A phenylalanine at the end of a helix marks this site on a bacterial ribosomal-protein-alanine N-acetyltransferase. The helix offers small, nonpolar side chains bordered by charged ones, and a strand runs alongside. The binder is a nanobody, numbered sequentially along its chain, as is the target. A structure prediction model supplies every pose and outcome here, so nothing is measured.

Target: MGYKLDKDEIKNGYTTEAVKRGIDIIFNDFKLHRIEANIMPKNKPSLKVVEKLGFYNEGIAYKYLKINGKWEDHIHMVLLNDKV

Starting nanobody: QVQLQESGGGLVQAGGSLRLSCAASGRIDDSYLMGWFRKAPGKEREFVAAILYAINTTYYADSVKGRFAFSRDNAKNTVYLQMNSLKPEDTAVYYCVAVHVFLAYYSNNGEYYYWGQGTQVTVSS

The predicted pose of the binder on its target:
């Protein structure tokens, strides 16, 4: 358990940095002013990542997408690019 | 090194649908952003949609939100752009792009941006 937890924490740090660099590309190279990540409420790891990066919750899309045969709610997480 | 091959473009009437595919020759992992751009005559290349592999989330330009859907098939190392409710304004060459997010920020010349050769989408009125 402890060894797996340490690996998971390292992977989570890598994931956060990968997403941060991806967002920087989207904002700085692609010049978008707004991006939206739609995340299932049960996907806590992805929610933690985007919250760390400054996304804010703009609402819930109930039954937004059908995943594995079930319509799943999604949280609309949004980040704005103040430089455009 | 990643090589990208787009397919699925063509001629369609307004209101119609097309599905673009982009097959990658190299392994695409959680360090990648995959995306679609388009270039119309007389316009600058513009962002259409992207997916960040690290959290499997998709992002869309406002002009296509609600009409286009980005997806991926990891077993086939392929991404797709489902384009519905097409308009004449969607006419463009569509390019698939792959970006290694860490390496792209350590290079000033874009060497880690990999582009396909493009597929033409033409939407007639």
């Amino acid at each position: 358990m402890g060894y797996k937890l340490d690996k998971d924490e390292i992977k989570n740090g890598y994931t956060t940095e990968a997403v941060k660099r991806g967002i920087d590309i989207i904002f700085n190279d692609f010049k978008l002013h707004r991006i939206e990540a739609n995340i299932m409420p049960k996907n806590k790891p992805s929610l933690k990542v985007v919250e760390k990066l400054g996304f804010y919750n703009e609402g819930i899309a109930y039954k937004y997408l059908k995943i594995n045969g079930k319509w799943e709610d999604h949280i609309h997480m949004v980040l704005l690019n103040d430089k455009v | 090194q990643v090589q990208l091959q787009e397919s699925g473009g063509g001629l369609v009437q307004a209101g119609g649908s097309l599905r673009l595919s982009c097959a990658a020759s190299g392994r695409i992992d959680d360090s990648y952003l995959m995306g679609w751009f388009r270039k119309a005559p007389g316009k600058e290349r513009e962002f259409v949609a992207a997916i960040l592999y690290a959290i499997n989330t998709t992002y869309y330009a406002d002009s296509v939100k609600g009409r286009f859907a980005f997806s991926r098939d990891n077993a086939k190392n392929t991404v797709y752009l489902q384009m519905n409710s097409l308009k004449p304004e969607d006419t463009a060459v569509y390019y698939c792009v792959a970006v290694h997010v860490f390496l792209a920020y350590y290079s000033n010349n874009g060497e880690y941006y990999y582009w396909g050769q493009g597929t033409q989408v033409t939407v007639s009125s």

Could you say whether S31I + F102W is favourable in the opening round?

Prediction: No, unfavourable. In the starting design, binder Ser31 in CDR1 hydrogen-bonds to target Tyr14, and Phe102 in CDR3 lies against target Tyr14, Glu17, Ala18 and Arg21. The variant has no reliable pose. The lost hydroxyl or the larger ring could be responsible.

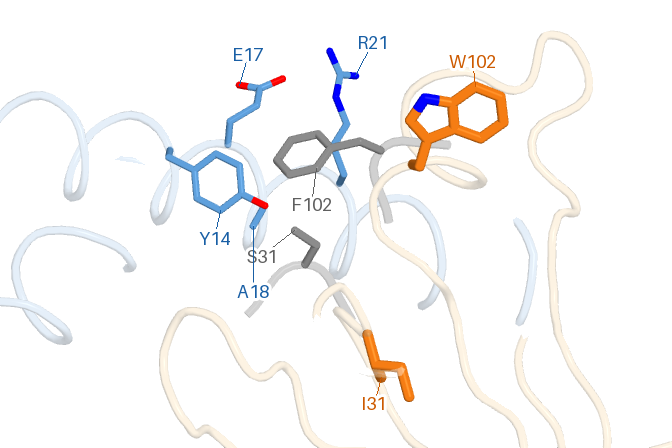
F102W + S31I, overlaid on the earlier pose near target Tyr14, Glu17, Ala18 and Arg21, with old side chains gray, new ones orange and target residues blue. Here and below, any dashes link polar atoms that lie close in one sampled model; the discussion ignores those that don't recur across predictions.

Suppose A54Y + V99I were introduced. What would happen to binding?

Prediction: It would probably weaken. Binder Ala54 in CDR2 grazes target Thr15, Ala18 and Val19, while Val99 in CDR3 meets target Ile25. Both mutations add bulk, perhaps too much, and the model cannot place the variant with confidence.

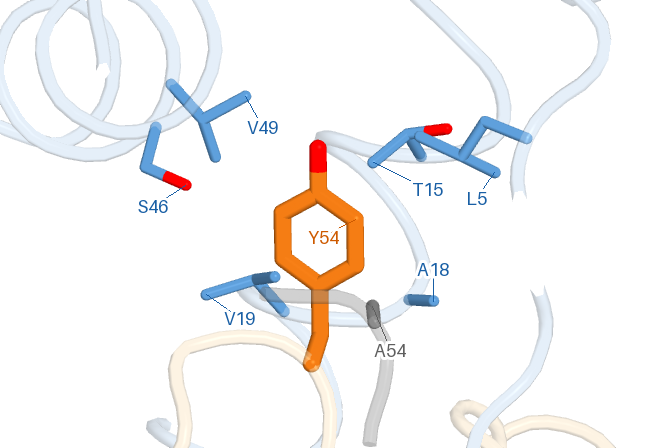
A54Y near target Thr15, Ala18 and Val19.

Does D30I + S31L + Y105H raise binding?

Prediction: It doesn't; binding is about flat, and the starting design stays. Binder Leu31 trades serine's hydrogen bond for packing on target Tyr14. His105 in CDR3 still touches target Arg21, but loses tyrosine's bond to that backbone and its contact with Asp24. Binder position 30 loses only a faint touch on target Ala18. Neither hydrogen bond seems essential.

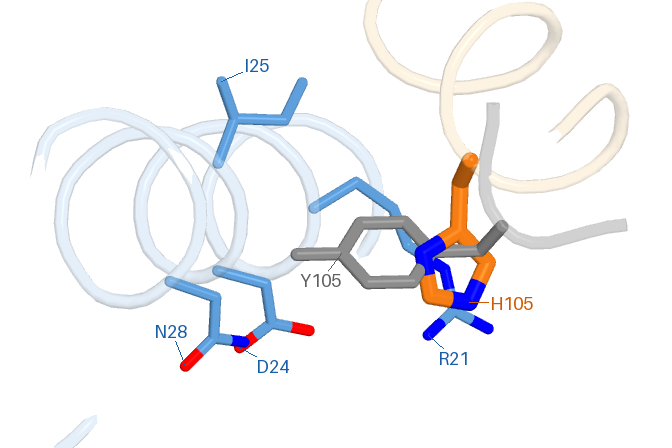
Y105H beside target Arg21 and Asp24.

Is Y59R + Y113R a favourable change?

Prediction: No, it is unfavourable. Binder Tyr59 in CDR2 spans target Ile26 and the strand residues Ile35, Glu36 and Ala37. Tyr113 in CDR3 touches target Ile25 and hydrogen-bonds to Asp29. With two arginines no dependable pose emerges, possibly because charge suits the isoleucines poorly.

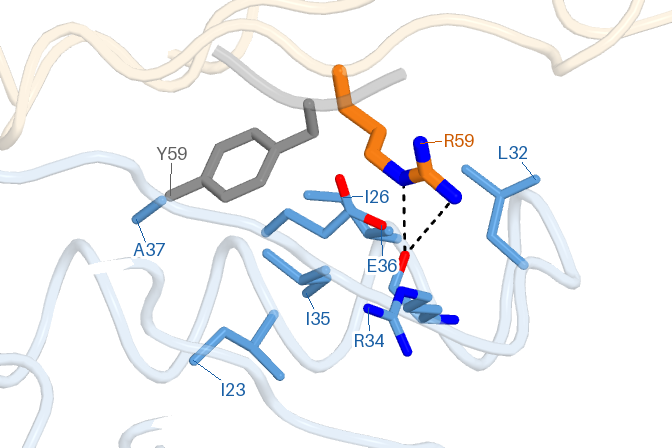
Y59R near target Ile26, Ile35 and Glu36.

What would I55T + V99A + Y105T do to binding?

Prediction: It would probably weaken it. Binder Ile55 in CDR2 covers target Val19, Val99 meets target Ile25, and Tyr105 reaches target Arg21 and Asp24. All three shrink, and the docking becomes uncertain, plausibly through lost packing.

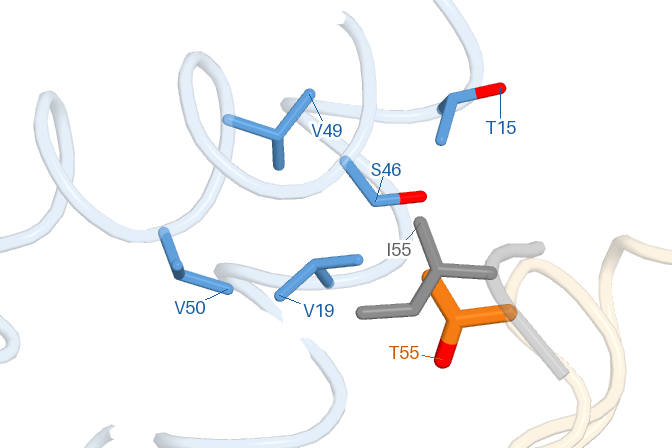
I55T near target Val19 and Val50.

Does L33D + Y59L strengthen binding?

Prediction: It doesn't; it lowers it. Binder Leu33 in CDR1 sits on target Gly22, Ile26 and Phe30, where a buried carboxylate would likely be costly. The variant finds no settled pose, and the effect of leucine replacing Tyr59 by the strand cannot be separated out.

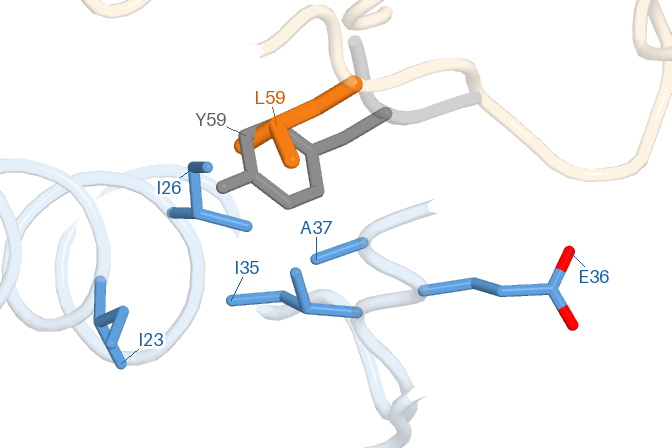
Y59L near target Ile26 and Ile35.

Would you call L33Q + Y113S favourable?

Prediction: No, unfavourable. Glutamine brings a polar amide to the same oily patch, and serine is probably too short to reach target Asp29 as binder Tyr113 does. The model offers no trustworthy arrangement.

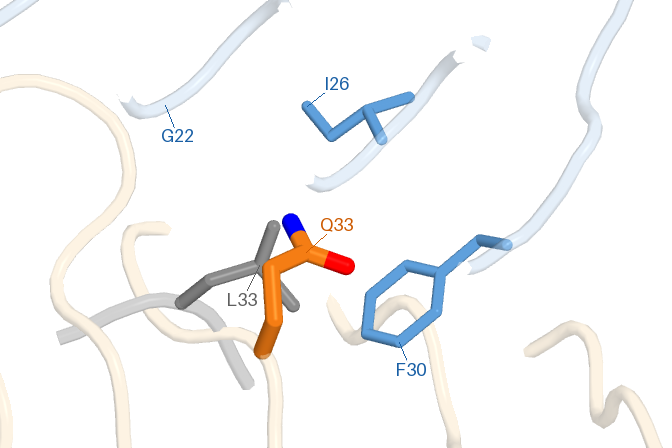
L33Q facing target Gly22, Ile26 and Phe30.

Suppose the binder carried L33R + I55D + Y105V. How would it bind?

Prediction: Probably more weakly. Charges replace the binder's nonpolar contacts with target Ile26, Phe30 and Val19, and the ring beside target Arg21 disappears. The pose is unresolved, so blaming buried charge remains an inference.

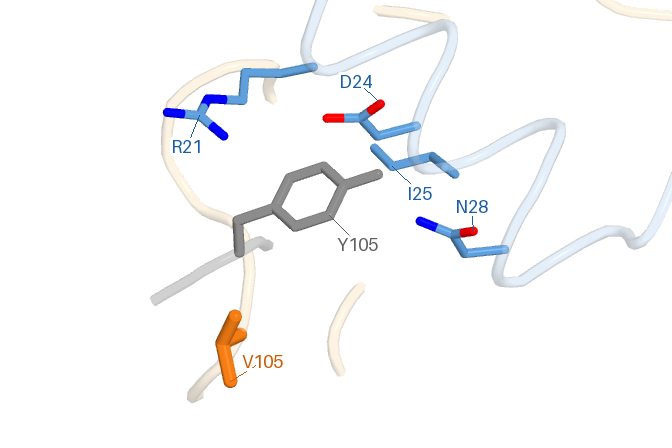
Y105V, overlaid on the earlier pose beside target Arg21 and Asp24.

Does Y59I raise binding?

Prediction: It does, by a large margin, and this becomes the running best. Of tyrosine's contacts with target Ile26, Ile35, Glu36 and Ala37, isoleucine keeps only Ile35, and binder Leu52 also leaves target Val19. The contacts do not explain the gain, though a smaller side chain may fit the strand more comfortably.

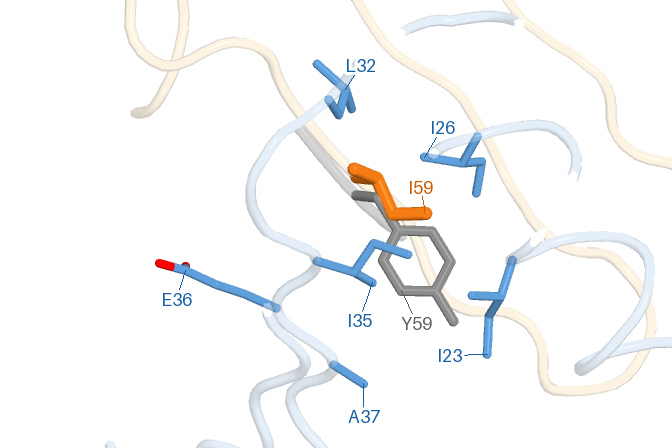
Y59I beside target Ile26 and Ile35.

Is D30G + Y105E favourable on this new background?

Prediction: Neutral, neither favourable nor harmful, so the running best stands. Binder Glu105 swaps packing on target Arg21 and Asp24 for a salt bridge to Arg21. Gly30, like aspartate, only brushes target Tyr14 and Ala18. Binder Leu33 and Ile59 gain contact with target Gly22 and Ile26, respectively. The salt bridge may merely repay the lost ring.

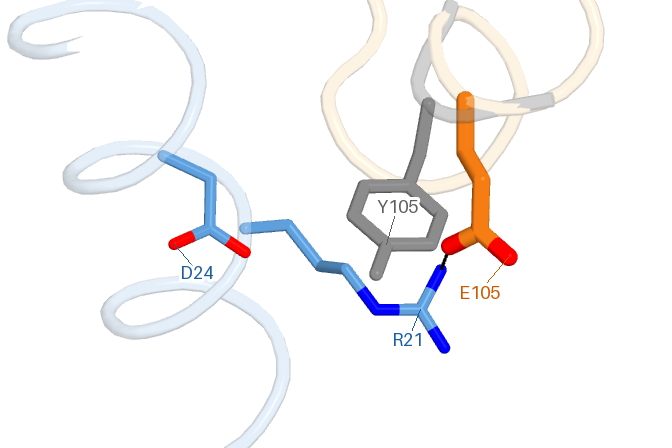
Y105E with target Arg21 and Asp24.

What would happen to binding with S31F + Y113V?

Prediction: It would probably weaken sharply. Binder Ser31 and Tyr113 hydrogen-bond to target Tyr14 and Asp29, at opposite ends of the helix. Neither replacement side chain can do so, and no convincing pose remains.

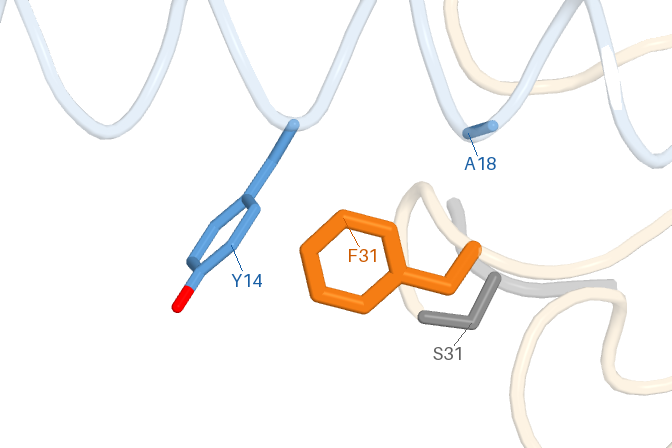
S31F near target Tyr14 and Ala18.

Does L33F + I55L + Y105D increase binding?

Prediction: It doesn't; it lowers it. Binder Phe33 keeps target Ile26 and gains Ile25, but loses Phe30. Leu55 extends from target Val19 to Ser46, Val49 and Val50, while Asp105 lets go of target Arg21 and Asp24. The losses may outweigh the added reach.

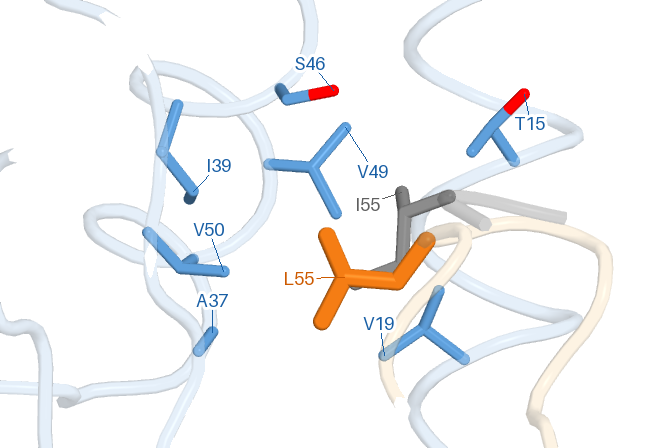
I55L among target Val19, Ser46, Val49 and Val50.

Could you say whether V101L + Y106R is favourable?

Prediction: Yes, favourable, and both mutations join the running best. In CDR3, binder Leu101 keeps valine's contacts with target Ala18, Arg21 and Gly22 but drops Ile25. Arg106 has no lasting contact, where tyrosine skimmed target Arg21. Binder Ile59 picks up target Ile26. These shifts leave the gain's source unclear.

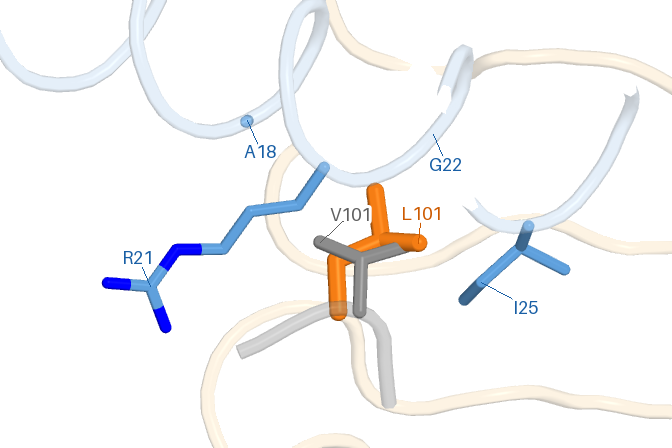
V101L against target Ala18, Arg21, Gly22 and Ile25.

Suppose L33I + Y112G came next. What would binding do?

Prediction: It would likely improve, so the pair is carried forward. Binder Ile33 adds target Gly22 and Ile25 to leucine's Ile26 and Phe30, and binder Leu52 regains target Val19. Position 112 in CDR3 holds no steady contact either way. Isoleucine's branching may suit the helix, although glycine could help indirectly.

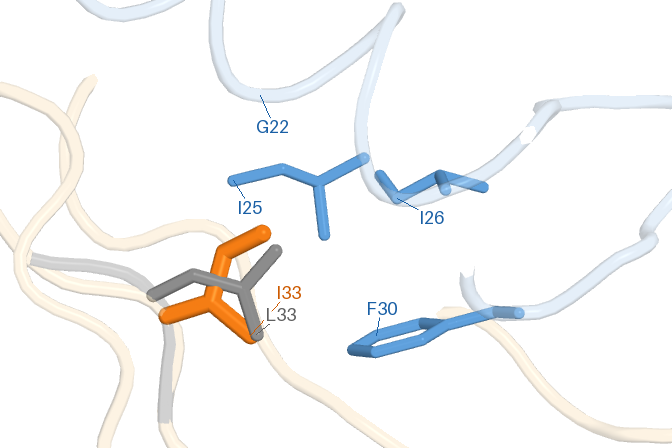
L33I against target Gly22, Ile25, Ile26 and Phe30.

Does T57S + I59Y raise binding?

Prediction: It doesn't; it lowers it greatly. In CDR2, binder Ser57 only grazes target Ala37, which threonine rested on. Tyr59 adds target Ile35 to isoleucine's Ile26 and Leu32, and binder Ala50 meets target Phe30. The added contacts do not explain the drop, but it agrees with the earlier gain from removing this tyrosine.

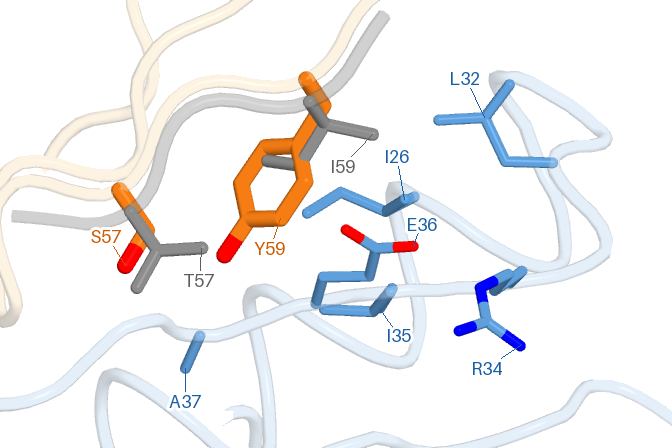
I59Y + T57S near target Ile26, Leu32, Ile35 and Ala37.

Is F102K + A104P + R106P favourable?

Prediction: No, strongly unfavourable. Binder Lys102 retains only target Ala18, losing the ring's contacts with Tyr14, Glu17 and Arg21. Pro104 gives up a light touch on target Ile25, and Pro106 removes a salt bridge that Arg106 makes to target Asp24 in the running best. Binder Ser31 also loses its bond to target Tyr14. The prolines may additionally distort CDR3.

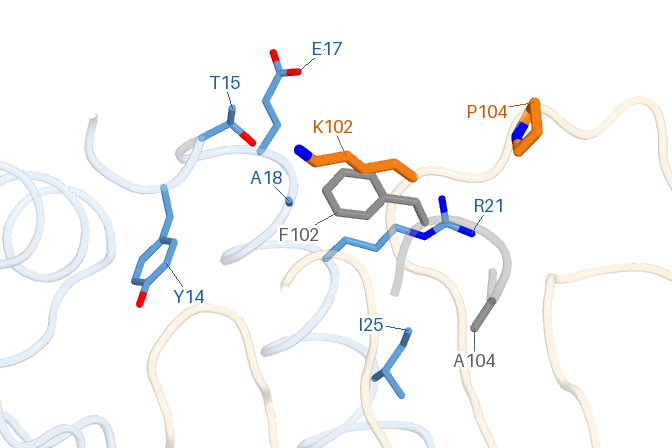
F102K + A104P near target Tyr14, Ala18, Arg21 and Ile25.

How would binding respond to T57S + I59Q + H100N?

Prediction: It would likely improve, giving a new running best. Binder Ser57 and Gln59 both hydrogen-bond to the backbone of target Glu36. Ser57 keeps target Ala37, while Gln59 keeps Leu32 and exchanges Ile26 for Ile35. Binder Ala50 and Leu101 gain target Phe30 and Ile25, respectively. Position 100 in CDR3 stays clear of steady contact. Satisfying the strand's backbone is a plausible cause, with serine's value apparently depending on its neighbours.

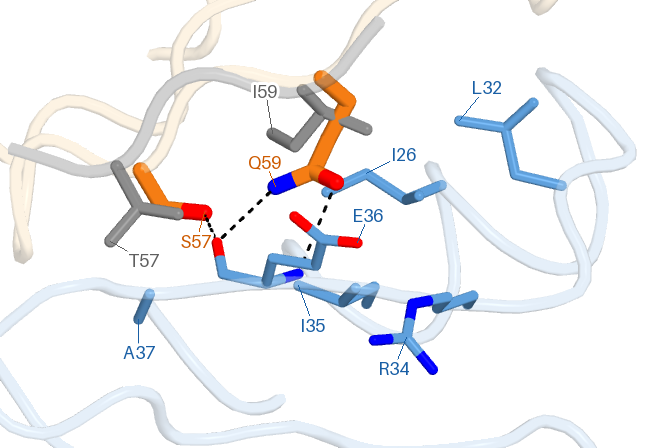
I59Q + T57S along target Leu32, Ile35, Glu36 and Ala37.

Does S31L + L101I + F102P strengthen binding?

Prediction: It doesn't; binding falls steeply. Binder Pro102 loses all of phenylalanine's contacts, including a backbone hydrogen bond to target Arg21. Leu31 leaves target Tyr14, and Ile101 leaves target Ala18. Binder Tyr105 gains a bond to target Asp24, but Leu52 and Ser57 slip off target Val19 and Ala37. Since S31L was tolerated in an earlier round, suspicion falls on CDR3.

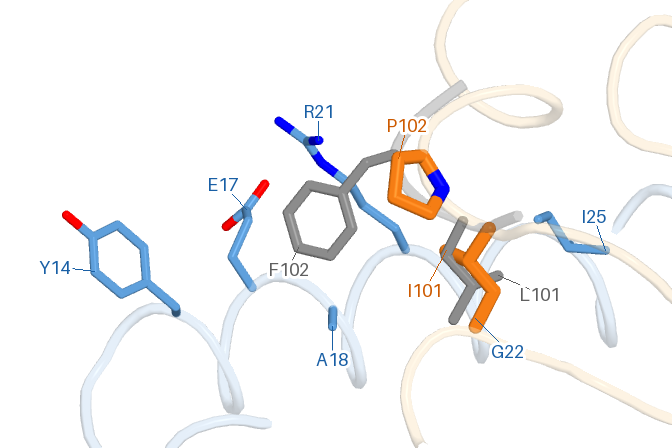
L101I + F102P near target Tyr14, Ala18, Arg21 and Ile25.

The overall best carries L33I + T57S + Y59Q + H100N + V101L + Y106R + Y112G. It has a confidently modelled interface and is predicted to bind far better than the start.

Final nanobody: QVQLQESGGGLVQAGGSLRLSCAASGRIDDSYIMGWFRKAPGKEREFVAAILYAINSTQYADSVKGRFAFSRDNAKNTVYLQMNSLKPEDTAVYYCVAVNLFLAYRSNNGEGYYWGQGTQVTVSS

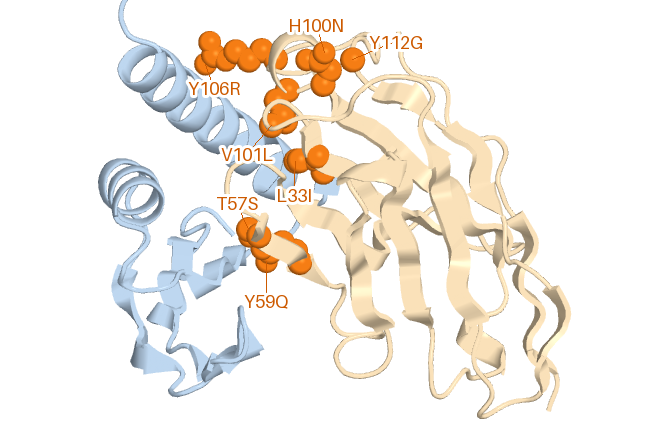
The final complex, with the target pale blue, the binder pale orange and side chains that differ from the start as orange spheres.

What does this target want from a binder?

The predictions favor nonpolar cover along the helix: binder Ile33 over target Gly22, Ile25, Ile26 and Phe30, Leu101 over target Ala18 to Ile25, and Phe102 between target Tyr14 and Arg21. Binder framework residues Phe37 and Phe47 also meet target Phe30, while Leu52 and Ile55 cover target Val19. At the strand, they favor binder Ser57 with Gln59 bonding to the target Glu36 backbone, and isoleucine also outperforms tyrosine at 59. Binder Tyr113 is worth keeping for target Asp29, whereas position 105 tolerates histidine or glutamate.

They disfavor tyrosine at binder position 59, the one lesson backed by a single mutation. More tentatively, they argue against polar or charged residues at 33 and 55, replacing Phe102, and prolines in this stretch of CDR3.